Designing a nanobody against an Appr-1-p processing protein

An arginine stands out on one loop of this target, offering a positive charge at its tip and a greasy stem beneath. The target is an Appr-1-p processing protein from the Terrabacteria group, possibly just one domain of it, and the binder is a 113-residue nanobody. Every structure and binding outcome here is a prediction, with nothing measured.

Target sequence: MGLDIVRGDITTMAVDAIVNAANPQLQMGGGVCGAIFRAAGARRLREACDRLAPITTGEAVITDGFSLPARYIIHTPGPVWRDGTRGEEDLLRACYRNSLALAAEHGCASVAFPLISGGIYGYPVADAIRIALEEMRAFLMDPAHADMTVILALFDETTYGLARHIDERYPGRAS

Starting nanobody: QVQLQESGGGLVQPGGSLRLSCAASGTNFSKNGMGWYRQAPGKERELVASIFVDGYAKYAESVEGRFTISRDNVKNTLYLQMNSLKPEDTAMYYCRDSTAESWGQGTQVTVSS

Computed backbone of the complex, before any changes:
């Protein structure tokens, strides 16, 4: 098993957990966050999120998946990109690490991620992809997690193509 | 990576039953969550049921109690047993695993008196 890069709509995936590129208030936003709220059932998900909010950038929390195919939703607020000197990389890495840890704690056999911070949060796309793949590969190199399926789910064909290109050139790549 | 083929659809009267099959080829059938989805004309595709690696199953509210999702890891086949069928169950039905990138052709279920 291991790391998969998939072009598709994360809200249709029958994985144990999908990750929401959340805001710290865990409110319905735009982009993938909005799609997740709509597909899960916006009222029910809002009620669950209100009991957990707020959280800080880089943290992760988990809710039921409600009407999604997925069993759980893991919510993690990524950094808003400024200039790369404000700890953005460390915060983005924390999003992946904390979300993967929650998936493992809940016995998930599979977890799917969007590209956290890659949309209106403005993280440079190639860097965001590199960070995602690095954290996912590091997680899977731990023998305790080697059997988990970790998916980077990308809706957009251009971003998907770039992710495949970066993955193919990654030093120390394991298949 | 996994290739999936839906079958078992057909025309049935209200109250009838059908069993849909999804034959998988490729790797790791037993290690993926899987789902059945349906799309009626003019509507968006919707989840019908999901089954996870540990055997936990979820159902759309509209089919709970009437449909049963199951998998056979020896035959690499996903099933949907559809009982007490209603006209509103009429749709094209699709299966997918968690890594699928596109939708197949599906199998048509038509429930009409």
């Amino acid at each position: 098993m291991g790391l998969d890069i998939v072009r598709g709509d994360i809200t249709t995936m029958a994985v144990d957990a999908i990750v929401n590129a959340a805001n710290p208030q865990l409110q319905m936003g735009g982009g993938v966050c909005g799609a997740i709220f709509r597909a899960a059932g916006a009222r029910r998900l809002r009620e669950a999120c209100d009991r957990l909010a707020p959280i800080t950038t880089g943290e992760a929390v988990i809710t039921d998946g409600f009407s999604l195919p997925a069993r759980y939703i893991i919510h993690t607020p990524g950094p808003v990109w400024r200039d790369g000197t404000r700890g953005e990389e460390d915060l983005l890495r924390a999003c992946y690490r904390n979300s993967l840890a929650l998936a493992a704690e809940h016995g998930c056999a599979s977890v799917a991620f969007p590209l956290i911070s890659g949309g209106i949060y403005g993280y440079p796309v190639a860097d965001a992809i590199r960070i995602a793949l690095e954290e996912m590969r590091a997680f899977l190199m731990d023998p305790a997690h080697a059997d988990m399926t970790v998916i980077l789910a990308l809706f957009d064909e251009t971003t998907y193509g770039l992710a495949r290109h970066i993955d193919e050139r990654y030093p120390g790549r394991a298949s | 990576q996994v290739q999936l083929q839906e079958s078992g659809g057909g025309l049935v009267q209200p109250g009838g039953s059908l069993r849909l099959s999804c034959a998988a080829s490729g790797t790791n059938f037993s290690k993926n969550g899987m789902g059945w989805y349906r799309q009626a004309p003019g509507k968006e595709r919707e989840l019908v049921a999901s089954i996870f690696v540990d055997g936990y199953a979820k159902y759309a509210e509209s089919v709970e109690g009437r449909f049963t999702i199951s998998r056979d890891n020896v035959k690499n086949t996903l099933y949907l047993q559809m009982n007490s069928l209603k006209p509103e169950d009429t749709a094209m039905y699709y299966c997918r695993d968690s890594t699928a990138e596109s939708w197949g052709q599906g199998t048509q279920v038509t429930v009409s008196s």

Numbering runs sequentially along each chain, without an antibody scheme. The arginine is the target's R71, and the binder's CDR2 loop gathers around it. Framework residues Y37 and L47 of the binder meet the target's T12 and P69. Every change is made to the binder, on the running best, which begins as the starting design.

Q: Binder Y56 in CDR2 rests against target R71, while A100 in CDR3 has no lasting contact. Does Y to F at position 56, with A to P at position 100, impair binding?

A: Yes, predicted binding is badly impaired, and no reliable pose emerges. Losing the hydroxyl or stiffening CDR3 with proline could be responsible.

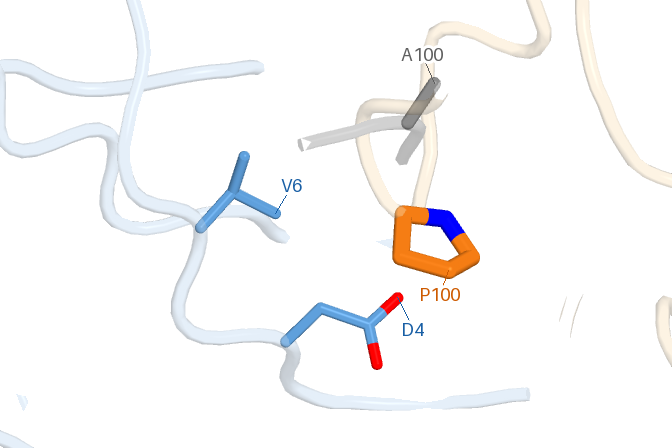
A to P at position 100 near target D4 and V6, overlaid on the earlier pose, with the old side chain gray, the new one orange and target residues blue. Dashes in these pictures mark polar contacts in a single prediction; the discussion ignores those that don't recur across predictions.

Q: In CDR1, N28 lies against target M1 and G33 grazes target A14. Where does the variant with N to S at position 28 and G to L at position 33 land?

A: Below the running best in the prediction, with its placement uncertain. Leucine may crowd a spot where glycine fits, though the changes are not separated.

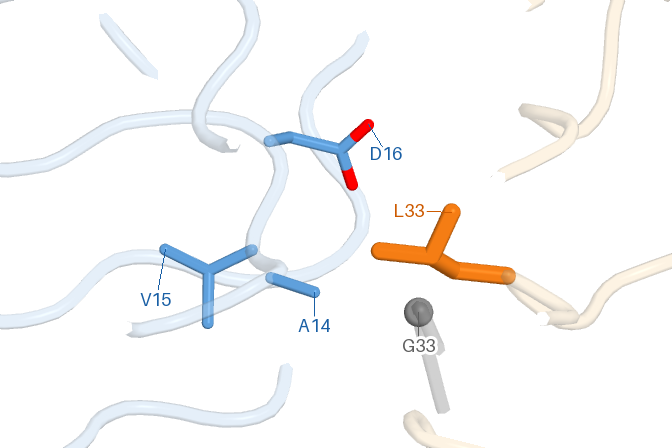
G to L at position 33, with target A14, V15 and D16.

Q: D54 in CDR2 forms a salt bridge with target R71. What does D to L at position 54 do to affinity?

A: It sharply lowers predicted affinity, leaving no dependable pose. Leucine is similar in size but uncharged, so the charge pairing probably helps anchor the loop.

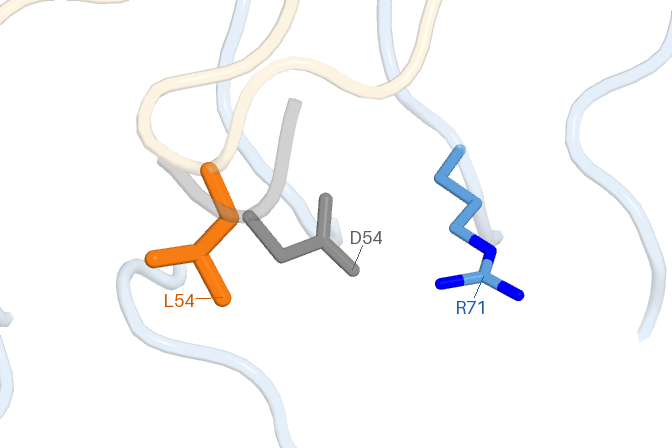
D to L at position 54, with target R71.

Q: S98 in CDR3 brushes target M13, A14, V15 and I151. Is the variant with S to D at position 98 a stronger binder?

A: No, it is predicted to be much weaker and finds no clear docking position. These neighbours are hydrophobic, and burying a carboxylate among them is likely costly.

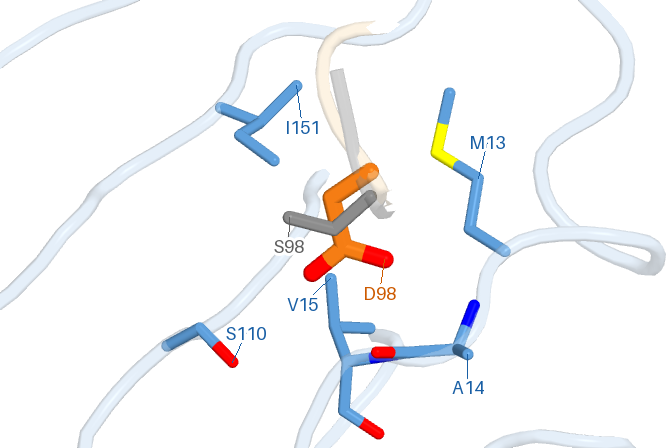
S to D at position 98, overlaid on the earlier pose, with target M13, A14, V15 and I151.

Q: Binder N28 touches target M1, and G33 skims A14. Is N to D at position 28, with G to S at position 33, predicted to strengthen binding?

A: No, the variant appears to bind far more weakly, with no settled pose. The new charge or the loss of glycine might explain it.

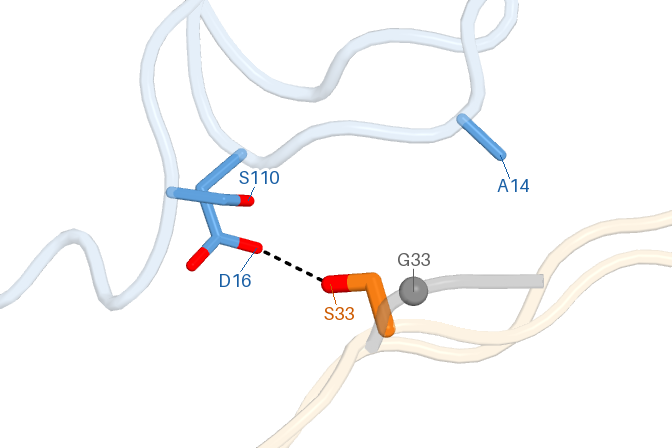
G to S at position 33, with target A14 and D16.

Q: G33 sits by target A14, and Y56 leans on R71. Is G to S at position 33, with Y to R at position 56, neutral for binding?

A: No, it is computed to be very detrimental, and the complex is not reliably placed. Arginine could repel target R71, but the serine is also a suspect.

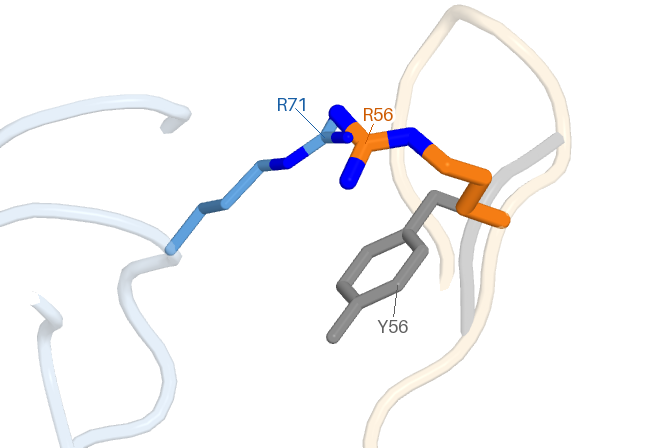
Y to R at position 56, overlaid on the earlier pose, with target R71.

Q: N28 contacts target M1, and Y56 contacts R71. Does N to I at position 28, with Y to M at position 56, impair binding?

A: No, predicted binding improves, and this becomes the running best. I28 makes no persistent contact, M56 stays against R71, and binder F52 loses touch with target D16. Flexible methionine may suit the arginine's stem, but neither change can take sole credit.

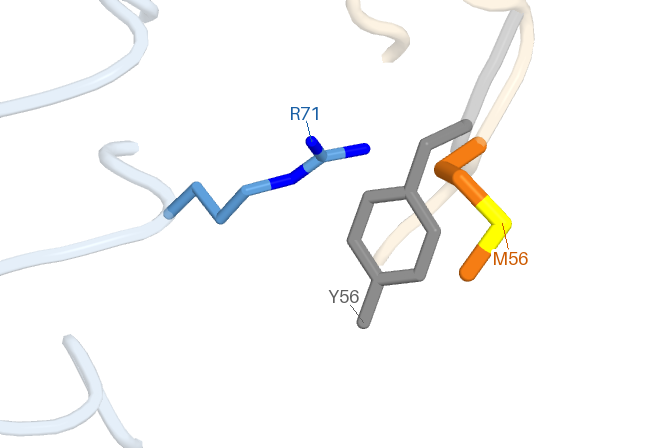
Y to M at position 56, with target R71.

Q: M34 in CDR1 grazes target A14, and M56 lies along R71. Where does the variant with M to Q at position 34 and M to Y at position 56 land?

A: Far below the running best, with no trustworthy pose predicted. The starting design docks with tyrosine, so suspicion leans toward glutamine, at a position that usually points into a nanobody's core.

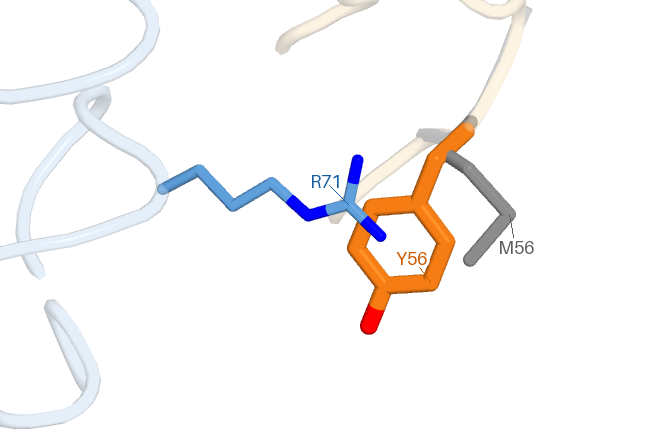
M to Y at position 56, with target R71.

Q: In CDR2, F52 covers target V15, A70 and R71, while A57 has no regular contact. What does F to L at position 52, with A to T at position 57, do to affinity?

A: It raises predicted affinity, and both changes carry forward. L52 meets A14, V15 and R71, T57 stays off the target, and binder S50 loses its hydrogen bond to the P69 backbone. The smaller, branched leucine may fit this patch more closely.

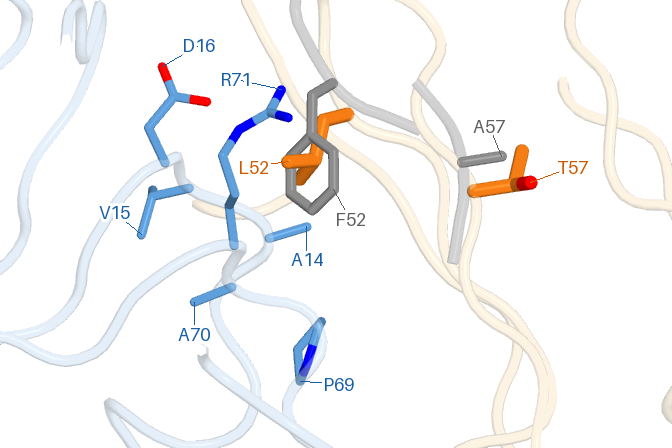
F to L at position 52 and A to T at position 57, with target A14, V15, A70 and R71.

Q: G33 is beside target A14, and L52 touches A14, V15 and R71. Is the variant with G to I at position 33 and L to W at position 52 a stronger binder?

A: No, it is modelled as far weaker, without a credible pose. Both changes add bulk near A14, which probably lacks the room.

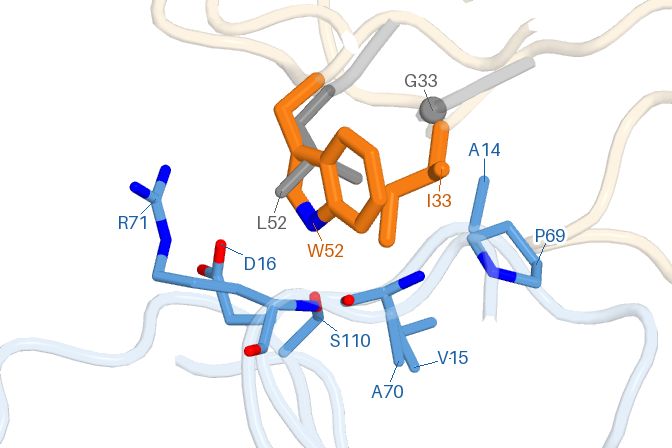
L to W at position 52 and G to I at position 33, overlaid on the earlier pose, with target A14, V15 and R71.

Q: N32 in CDR1 has no consistent target contact. Is the variant with N to R at position 32 predicted to bind more strongly?

A: No, it appears to bind more weakly. R32 just reaches target T149, while binder T99 gains contact with I151 and binder E101 forms a salt bridge with R164. These added contacts do not explain the decline.

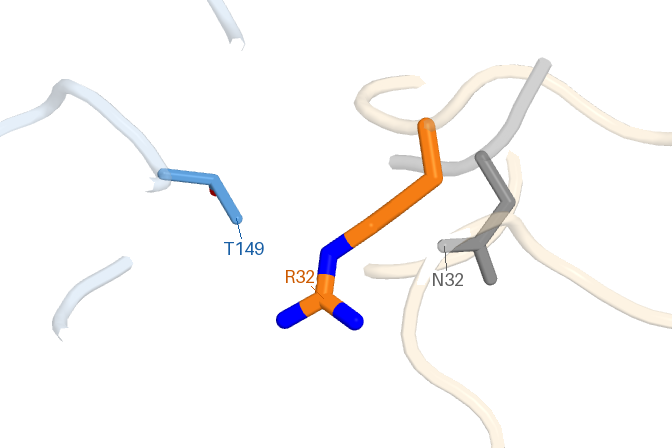
N to R at position 32, with target T149.

Q: G33 makes only glancing contact with target A14. Is G to S at position 33, on its own, neutral?

A: No, it is strongly detrimental in the model, which cannot settle on a pose. Even a small side chain is costly, suggesting tight space or a backbone shape that needs glycine. This could also account for the earlier variants that replace G33.

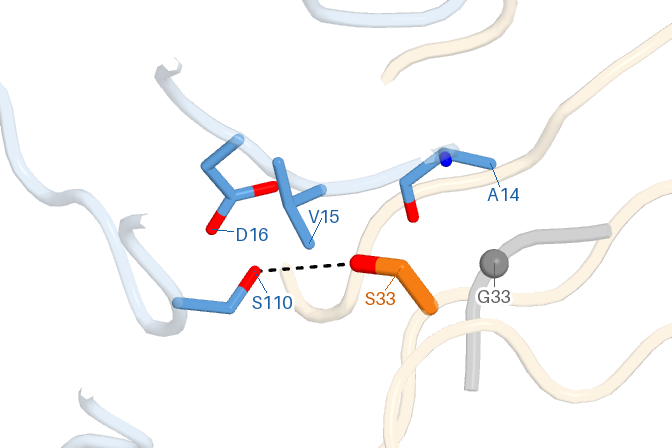
G to S at position 33, with target A14, V15 and D16.

Q: L52 nestles against target A14, V15 and R71. Does L to F at position 52, keeping T57, impair binding?

A: Yes, predicted binding falls steeply. F52 trades A14 for A70, S50 regains its hydrogen bond, and binder Y37 and W103 pick up target P69 and T12. Despite those additions, this isolated reversal favors leucine, perhaps for its fit against A14.

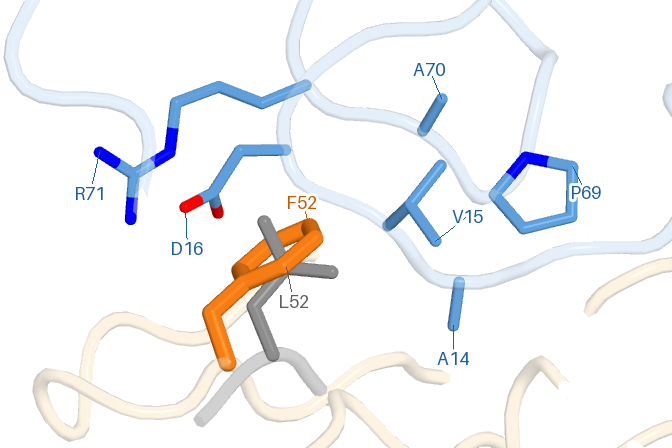
L to F at position 52, with target A14, V15, A70 and R71.

Q: S50 in CDR2 touches target P69, and T99 in CDR3 brushes V6 and I151. Where does the variant with S to E at position 50 and T to R at position 99 land?

A: Far below the running best in the prediction, with docking unresolved. Each change brings a long, charged side chain to a nonpolar surface, and either could be at fault.

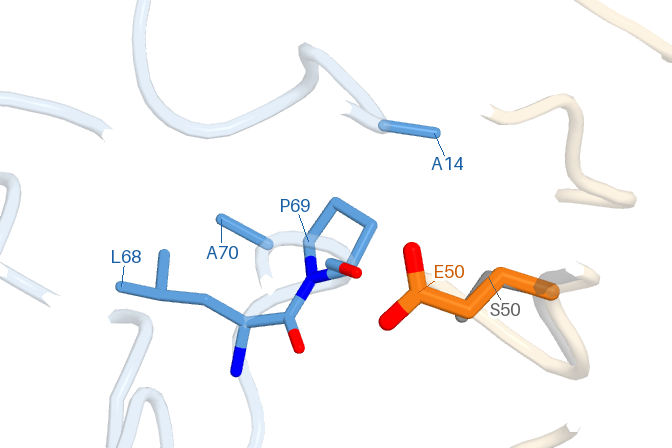
S to E at position 50, overlaid on the earlier pose, with target L68, P69 and A70.

Q: K58 in CDR2 hydrogen bonds to the backbone of target F66, L68 and A70. What does K to F at position 58 do to affinity?

A: It lowers predicted affinity. F58 lies against L68 and P69, and the pose shifts: binder L47, T99 and E101 gain contacts with T12, D4 and R164, while Y37, S50 and L52 lose theirs with T12, P69 and R71. A ring cannot replace lysine's hydrogen bonds, which likely hold the binder in register.

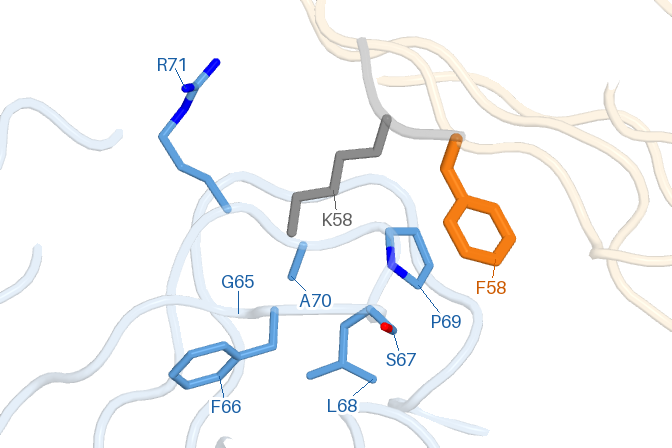
K to F at position 58, with target F66, L68, P69 and A70.

Q: L52 sits among target A14, V15 and R71. Is the variant with L to R at position 52 a stronger binder?

A: No, it is expected to be much weaker, and no convincing pose appears. Arginine probably suits neither the hydrophobic patch nor the positive charge of R71.

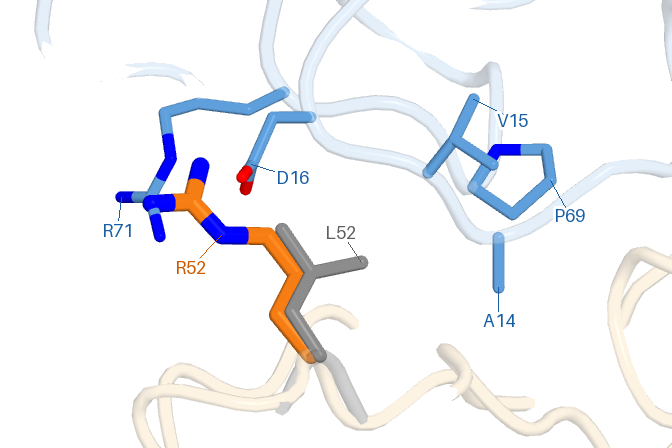
L to R at position 52, overlaid on the earlier pose, with target A14, V15 and R71.

Q: S98 now rests on target M13. Is the variant with S to A at position 98 predicted to bind more strongly?

A: Yes, it appears to, and it becomes the running best. A98 lightly touches V6, M13, A14, V15 and I151, while binder T99 gains D4 and I151 and E101 pairs with R164. Removing the hydroxyl plausibly suits this nonpolar spot, consistent with the aspartate result.

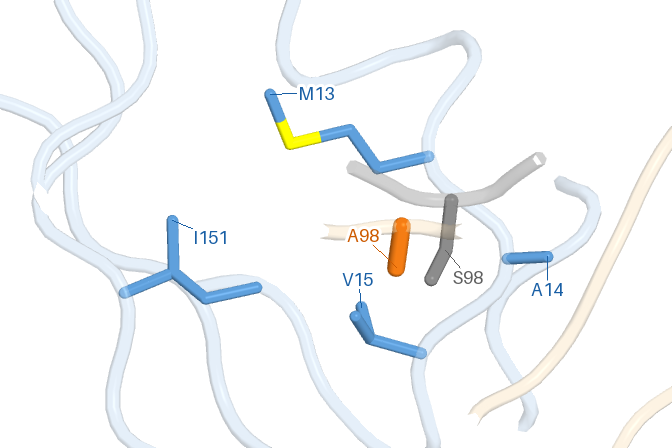
S to A at position 98, with target M13, A14, V15 and I151.

Q: D54 still forms its salt bridge with target R71. Is D to E at position 54 neutral?

A: No, it is predicted to be detrimental. E54 keeps the bridge but approaches the negative target D16, while binder K58 loses P69 and T99 loses D4 and I151. The extra length probably brings repulsion and unsettles the fit.

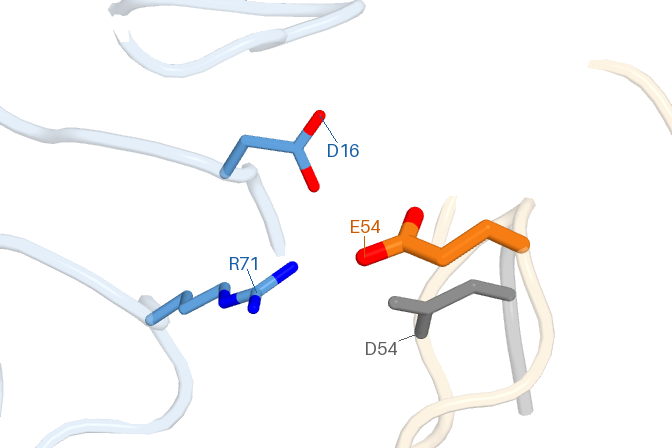
D to E at position 54, with target D16 and R71.

The best design overall carries I28, L52, M56, T57 and A98. Its predicted binding is far better than the start's, and its modelled interface is moderately confident.

Final nanobody: QVQLQESGGGLVQPGGSLRLSCAASGTIFSKNGMGWYRQAPGKERELVASILVDGMTKYAESVEGRFTISRDNVKNTLYLQMNSLKPEDTAMYYCRDATAESWGQGTQVTVSS

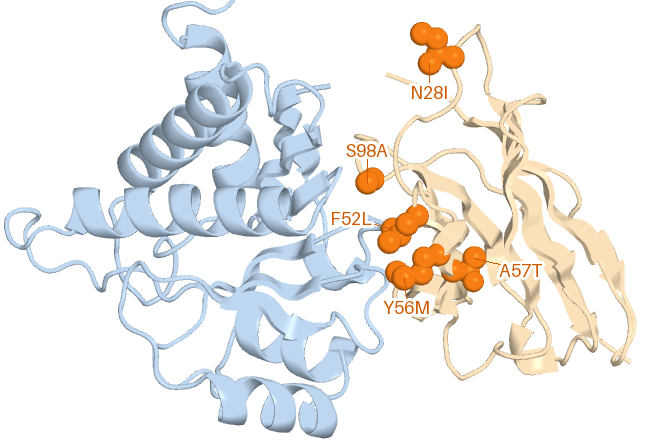
The whole final complex, with the target pale blue, the binder pale orange and side chains that differ from the start as orange spheres.

The predictions favor a binder built around target R71 and its loop. That means a short acid at binder position 54 to pair with R71, leucine at 52 against A14 and V15, and lysine at 58 to reach the backbone of F66, L68 and A70. Methionine at 56 lies along R71, though its benefit is never isolated. Binder Y37 and L47 provide support at target T12 and P69, and N32 hydrogen bonds to T149.

In CDR3, the predictions favor a small nonpolar residue at 98, with T99 meeting target D4 and I151 and E101 pairing with R164. They favor keeping glycine at 33 and avoiding rings at 52 or 58, arginine at 32 or 52, a longer acid at 54, and negative charge at 98. Extra contacts alone are a poor guide to predicted binding on this surface.